# Editing a minibinder against an ImmA/IrrE family metallo-endopeptidase

## The target and its site

The target was an ImmA/IrrE family metallo-endopeptidase from Aerococcaceae, possibly a single domain of it, and the binder was a 90-residue minibinder. All structures and binding outcomes here were computed, not measured.

Target sequence: MRYETIEKAVEKAFKLAESYEPYKIAKNNDVDILDIPLDFDTFGMTIRNHRHSSIILNSLIHENLREFVLCHELGHIFLHKQASTPFMRSVGAPSQVLKIEAEANRFAFELLRNQYEELDFMTKDQIVDYFQLPKYMKDYI

Starting binder: ESPEEKQLKAFIAVMEKVLKTAPKFSLEALENTEKVFELNEGLADDYIEDFIEEYGDDPGNEELRYQRSAKEFFAANAKRMKRLAEEAKQ

Folding the sequences together gives this model.
Amino acid sequence: MRYETIEKAVEKAFKLAESYEPYKIAKNNDVDILDIPLDFDTFGMTIRNHRHSSIILNSLIHENLREFVLCHELGHIFLHKQASTPFMRSVGAPSQVLKIEAEANRFAFELLRNQYEELDFMTKDQIVDYFQLPKYMKDYI
Amino acid sequence: ESPEEKQLKAFIAVMEKVLKTAPKFSLEALENTEKVFELNEGLADDYIEDFIEEYGDDPGNEELRYQRSAKEFFAANAKRMKRLAEEAKQ
């Protein structure tokens, strides 16, 4: 298995869509996005085979959080070429976060920082609050 | 167990929770949930077809059996969501 750097993966995501906007990235990469009601602890998940990908998003979460979740799931598509697990609100302890989930989180923040210049002027606490993320997510900014 | 099988098991576990609350979903949520099951039935079908083409149809292969079982799960629940959606229109 080979992982690409976060920065190169974001560049690949941008290139085909000519945009950092995650819905445009998904559309231009033939990724289906389906919003359904999931339980409180499940943010979303990427499902794929070698022909097609889909991203399932929790329709009950706040729109800012849903944008972050979509970016996180796109991270799995551009970084990991392999299967992933559901993105969960609760992780137990930060040291228990899987490497591929940590990489998807870093991809999401890098993608969003390219989309929203104002993030460069916000504190980590302000960024997490805006996206309504759990506090541990500050570790990935 | 392959990464694909592990991912599929995790997804099915999520969808089993969804099914517990699905009878209460709005029409729009039922229709979206039906699409999720239909899409994933198709993905399982594609995986099975490609697996057979590359590795042959071994009925004893555990991954192939799991993918077929998952396809049946997705197909059955797509039909269930369609019925619930039709009932919700009334």

The target's site combined strands carrying hydrophobic side chains (L34, I36, M45, I47 and I56) with loops that included P37 to T42, H50, and A83 to P86. The binder faced it with its first two helices and the loop between them. Each trial was made on the running best and compared with it.

## Trial 1: E49Y

The binder's E49, in helix 2, had no steady contact with the target. According to the model, E49Y likely diminished binding greatly. The variant could not be placed reliably, and the contacts offered no explanation.

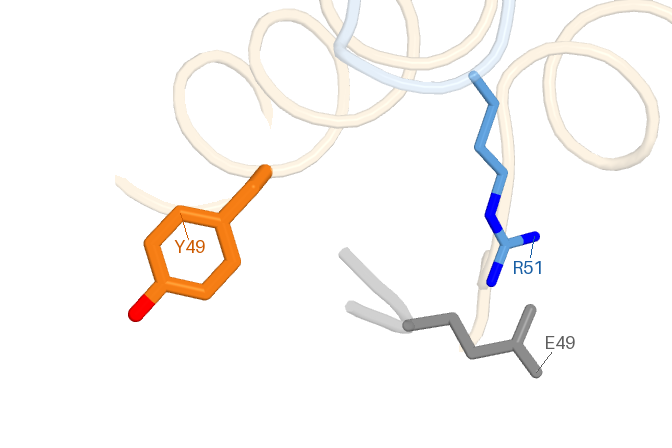
E49Y overlaid on the earlier pose near target R51, with the old side chain gray, the new one orange and target residues blue. Throughout, dashed lines are the polar contacts of just the one model drawn; the text follows the consensus of the predictions, so the two can differ.

## Trial 2: E49I

The same glutamate became a branched, hydrophobic isoleucine. Predicted binding after E49I was far weaker, again without a trustworthy pose. Both replacements removed a negative charge, so that charge may have mattered even without a steady partner.

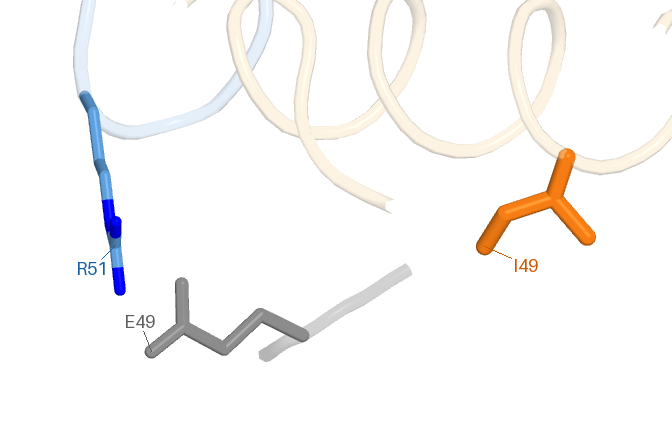
E49I overlaid on the earlier pose near target R51.

## Trial 3: A10K/F11H

In helix 1, the binder's A10 rested against target P86, and F11 against target M45 and I47. In terms of predicted binding, A10K/F11H was a large step backward from the running best. No convincing complex emerged. Lysine may have crowded the proline, or histidine may have suited its hydrophobic neighbours poorly; the trial could not separate them.

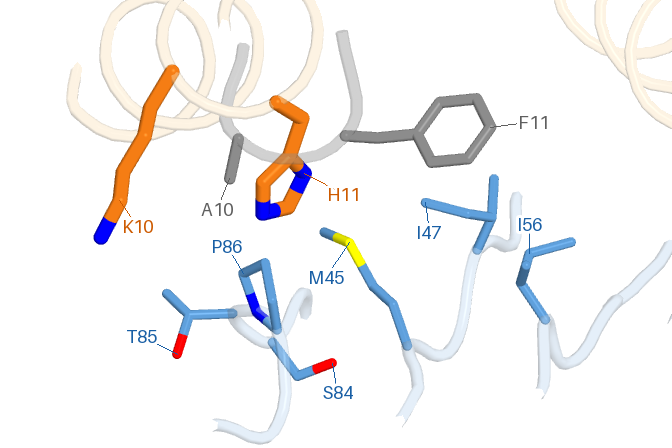
A10K/F11H overlaid on the earlier pose, with target M45, I47 and P86.

## Trial 4: V14F

The binder's V14, in helix 1, sat against target T42 and P86. The predicted change in binding for V14F was a decrease. Phenylalanine kept those neighbours and also reached target L38 and M45. Touching more of the target did not help, perhaps because the ring was too bulky for the helix to settle comfortably.

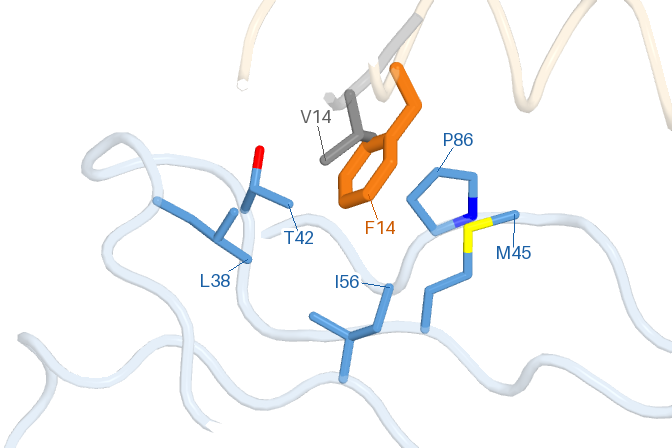
V14F with target L38, T42, M45 and P86.

## Trial 5: F11Q

The binder's F11, which lay against target M45 and I47, became glutamine. The F11Q variant was predicted to engage the target more strongly than the running best did, and it was carried forward. Q11 kept M45, while the binder's L39 took up contact with I47. A slimmer, flexible side chain may have let both helices sit more closely against the target.

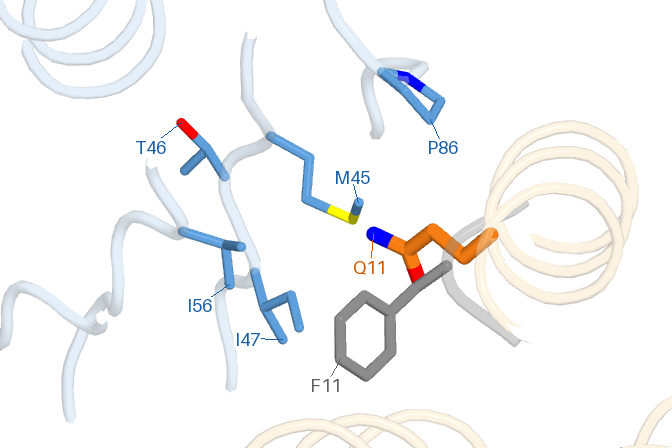
F11Q with target M45, T46 and I47.

## Trial 6: Q11S

The binder's new Q11, touching target M45, was shortened to serine. The modelled interface after Q11S was plausibly much less stable. Serine formed a hydrogen bond to the backbone of target S84, but the binder shifted and its D50 lost a hydrogen bond to target H50. Polarity alone seemed insufficient here; glutamine's reach probably mattered too.

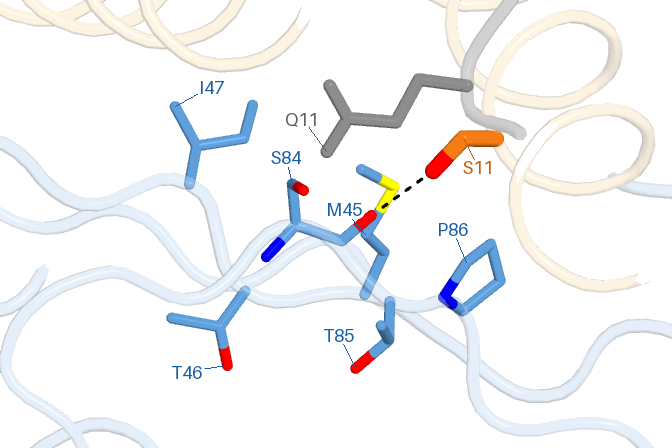
Q11S with target M45, T46 and S84.

## Trial 7: A10V/Q11V/V14A/V36I

In helix 1, the binder's A10 touched target T85 and P86, Q11 touched M45, and V14 touched T42, M45 and P86. Its V36, in helix 2, met target I56. By the model's account, these edits together likely diminished binding severely.

The binder moved. V10 only grazed target S84 and A14 only grazed M45, while V11 met I47 and I36 met L34 and I56. The binder's D46 and D50 both lost target H50. Redistributing bulk along helix 1 may have spoiled its fit against P86, though no single edit could be blamed.

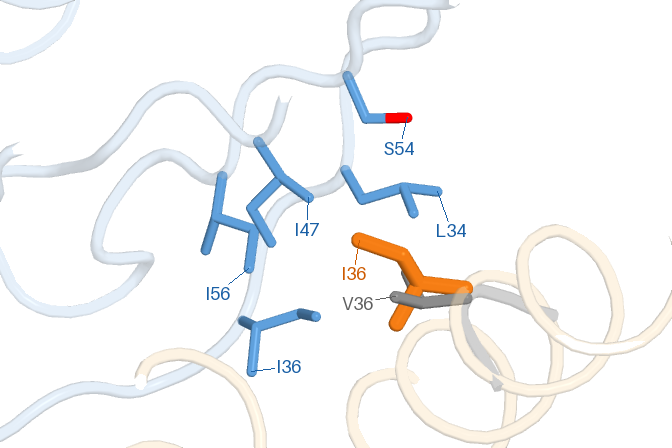
V36I with target L34, I36 and I56, the old binder overlaid on the new pose.

## Trial 8: N32K/D46Q

In helix 2, the binder's N32 made a hydrogen bond to the backbone of target D35, and D46 lay against target H50. Binding after N32K/D46Q was computed to be much weaker. The model found no dependable arrangement. Both edits lengthened a short polar side chain, and either could have upset a closely spaced contact.

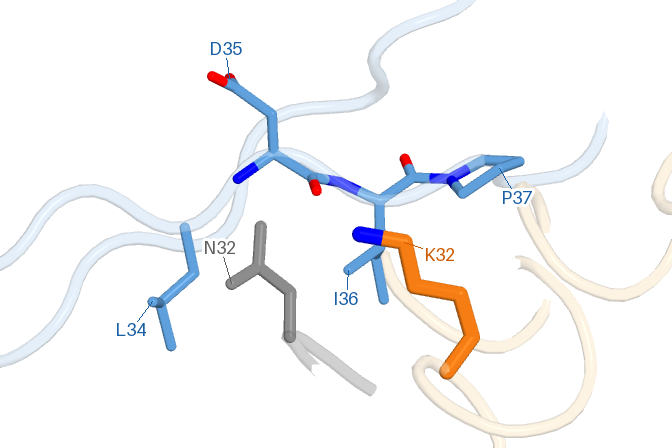
N32K overlaid on the earlier pose, with target L34, D35, I36 and P37.

## Trial 9: E4Q/V18N/F25Y/D46E

In helix 1, the binder's E4 brushed target A83, and V18 brushed P37 and L38. Its loop residue F25 rested on target P37, and D46 on H50. For predicted binding, this set was a major step back. The variant's placement was uncertain. Adding polar groups beside P37 and L38 may have been costly, but the other edits could also have been responsible.

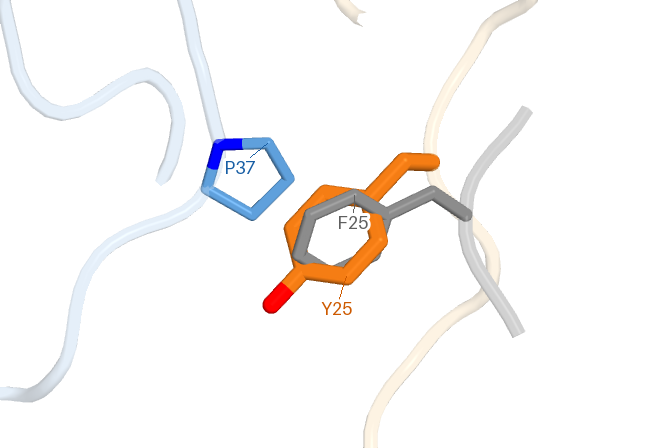
F25Y overlaid on the earlier pose beside target P37.

## Trial 10: K17H/N40S

The binder's K17, in helix 1, formed a salt bridge with target D39, and its N40, in helix 2, lightly touched target I47. The computed change in binding for K17H/N40S was an increase, making this the running best.

H17 lay against D39 without the salt bridge, and S40 still only skimmed I47. Elsewhere, the binder's Q7 gained a hydrogen bond to the backbone of target T46, and its M15 and V36 picked up target I36. The benefit may have come from this subtle reseating, which could not be assigned to either edit alone.

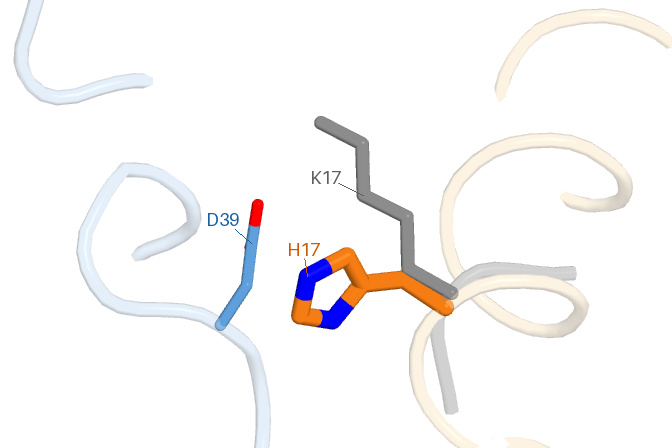
K17H beside target D39.

## Trial 11: Q7E/H17K/N32Q/E38L

The binder's Q7, in helix 1, touched target A83 and S84 and made hydrogen bonds to the backbones of T46 and S84. Its H17 met target D39, N32 bonded to the D35 backbone, and E38, in helix 2, had no steady partner. This variant was expected to engage the target far less strongly than the running best did.

No reliable pose was found. Q7E was one suspect, since glutamate cannot donate hydrogen bonds to backbone carbonyls as glutamine can, but its effect was not isolated.

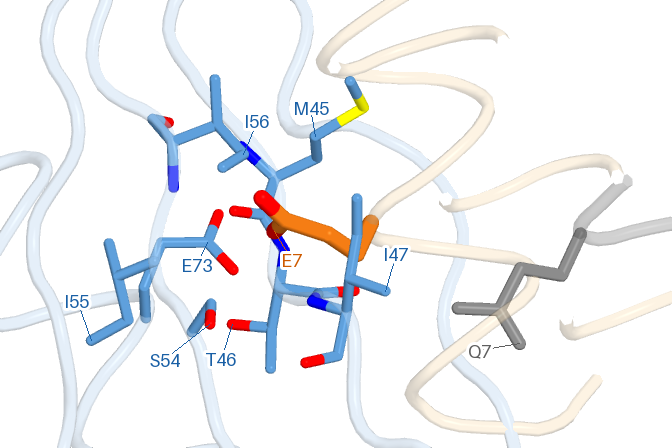
Q7E overlaid on the earlier pose, with target M45, T46 and I47.

## Trial 12: E4R/K6S/V18Q/D46N

In helix 1, the binder's E4 and K6 grazed target A83 and T85, respectively, while V18 sat against L38. Its D46 touched target N49 and H50, with hydrogen bonds to both the backbone and side chain of H50. The predicted interface after these edits was much less stable. The model could not settle on a complex. A polar residue beside L38 or the loss of negative charge might have contributed.

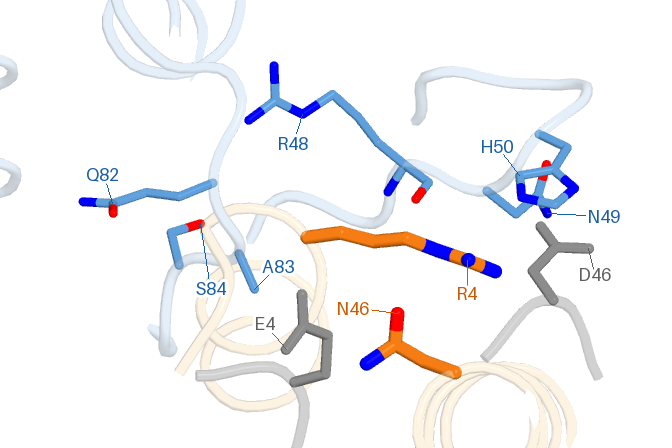
D46N and E4R overlaid on the earlier pose, with target N49, H50 and A83.

## Trial 13: E4D/V36N

The binder's E4 had only a glancing contact with target A83, whereas its V36 nestled against target I36 and I56. The model indicated that E4D/V36N likely reduced binding sharply, and it gave no credible pose. V36N was the likelier cause, because an amide between isoleucines would lack hydrogen-bonding partners, although E4D was never tested alone.

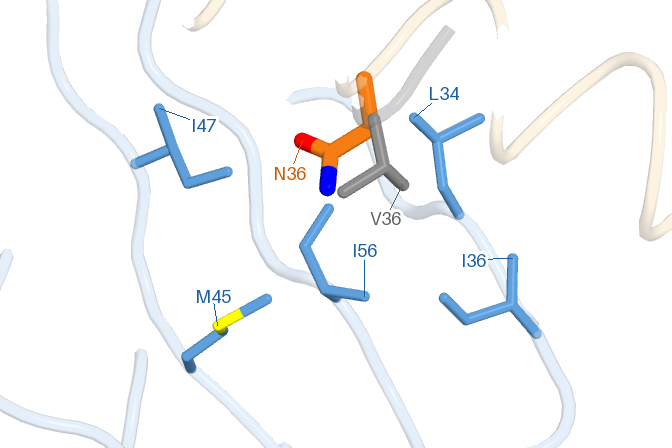
V36N overlaid on the earlier pose, with target L34, I36 and I56.

## Trial 14: H17K/A29D/D46S/Y47N

The binder's H17 lay against target D39. In helix 2, its A29 touched target P37, D46 held N49 and H50, and Y47 brushed A83. Predicted binding after these edits was stronger, and the whole set was carried forward.

K17 restored the salt bridge to D39, and D29 stayed against P37. S46 kept N49, H50 and the backbone hydrogen bond, giving up the bond to the histidine side chain. N47 had no steady contact. The binder's Q11 now touched target M45 and P86 and bonded to the T46 backbone, while its L43 left N49. The salt bridge and a better-seated Q11 may both have helped, but no edit could take sole credit.

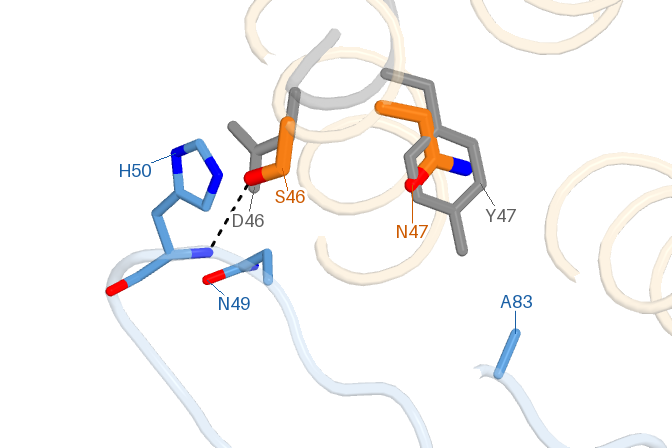
D46S and Y47N with target N49, H50 and A83.

## Trial 15: Q7W

The binder's Q7 bridged the backbones of target T46 and S84 while touching A83 and S84. In predicted binding, Q7W was a step backward from the running best.

Tryptophan spread across target I47, A83, S84 and T85 and kept the bond to S84, but not to T46. The binder's M15 gained target M45, yet A10 lost T85, and Q11 lost P86 and its own bond to T46. The extra surface apparently did not make up for those backbone hydrogen bonds.

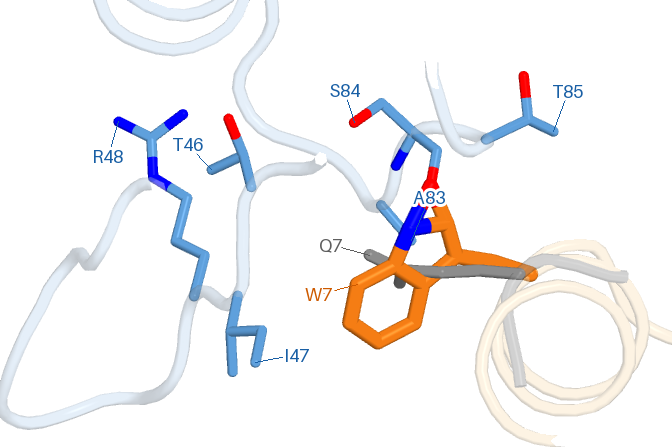
Q7W with target T46, I47, A83, S84 and T85.

## Trial 16: T33Y

The binder's T33, in helix 2, made only slight contact with target I36. The computed change in binding for T33Y was essentially none, so the running best stayed.

Tyrosine lay against target I36 and P37 and bonded to the P37 backbone. The binder's M15 moved from target I36 to M45 and its V36 gained L34, but Q11 lost its bond to T46. Gains and losses seemed to cancel.

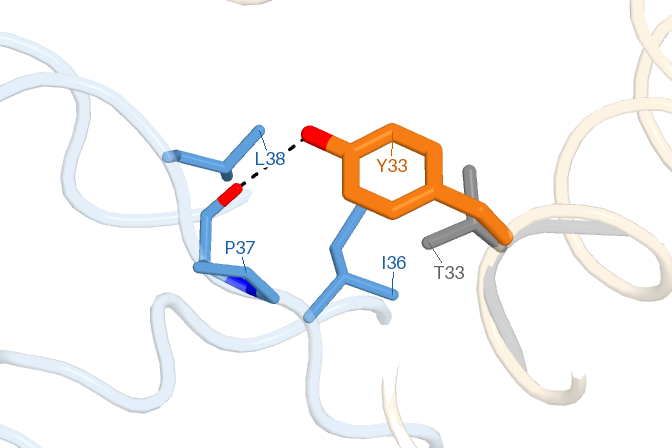
T33Y with target I36, P37 and L38.

## Trial 17: Q11F

The binder's Q11, which touched target M45 and P86 and bonded to the T46 backbone, was returned to phenylalanine. The Q11F variant was predicted to engage the target less strongly than the running best did.

The ring met target M45 and I47 but could not form the hydrogen bond. The binder's L39 lost target I47, K17 lost close packing with D39, and S46 lost N49. New contacts from the binder's P3, V36 and S46 to target Q82, L34 and R51, respectively, did not compensate. As trial 5 had suggested, the ring probably competed with L39 for I47.

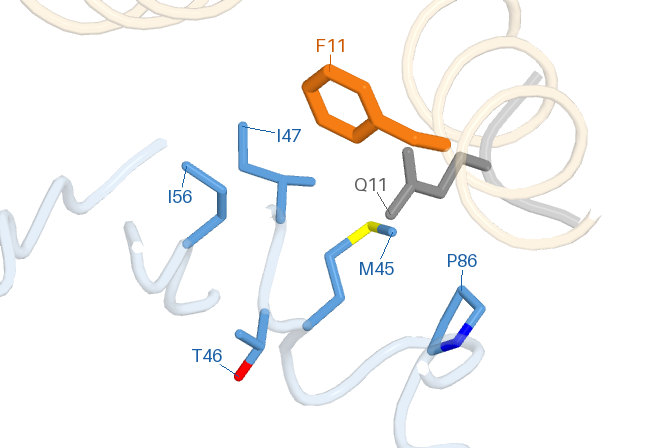
Q11F with target M45, T46, I47 and P86.

## The final design

The overall best came from trial 14. It differed from the start by F11Q/A29D/N40S/D46S/Y47N, with position 17 back at lysine. Its predicted binding was far better than that of the start, and its interface was modelled with confidence.

Final binder: ESPEEKQLKAQIAVMEKVLKTAPKFSLEDLENTEKVFELSEGLADSNIEDFIEEYGDDPGNEELRYQRSAKEFFAANAKRMKRLAEEAKQ

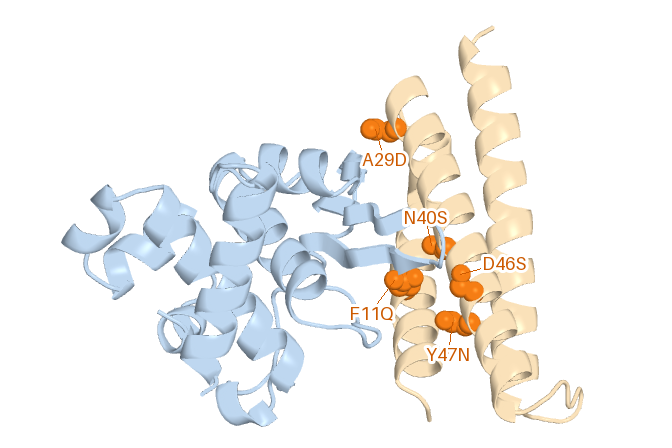
The final complex, with the target pale blue, the binder pale orange and side chains that differ from the start as orange spheres.

## What this target wants from a binder

On helix 1, the predictions favored glutamine at binder positions 7 and 11, long enough to reach the backbone of target T46 and able to bond to it. Aromatic rings did worse at both, and serine did far worse at 11. The compact A10 and V14 fitted against target P86, and K17 paired with D39, although histidine also appeared in an improved design.

The hydrophobic contacts came from the binder's M15 and V36 against target I36 and, for V36, I56; from L39 and L43 against I47; and from F25 against P37. The binder's D29 and K35 added contact with target P37 and L34. Short polar side chains suited the edges, with binder N32 at the backbone of target D35 and S46 at H50. The binder's acidic E49 and D50 also bonded to H50 in the final model. Many of these residues were changed only in groups or not at all, so their preferences remained tentative.

The predictions argued against a bulky ring at binder position 14, hydrophobic replacements for E49 and, less certainly, polar residues at 18 or 36. Overall, they favored side chains that fitted the available space and preserved backbone hydrogen bonds over larger ones that merely touched more of the target.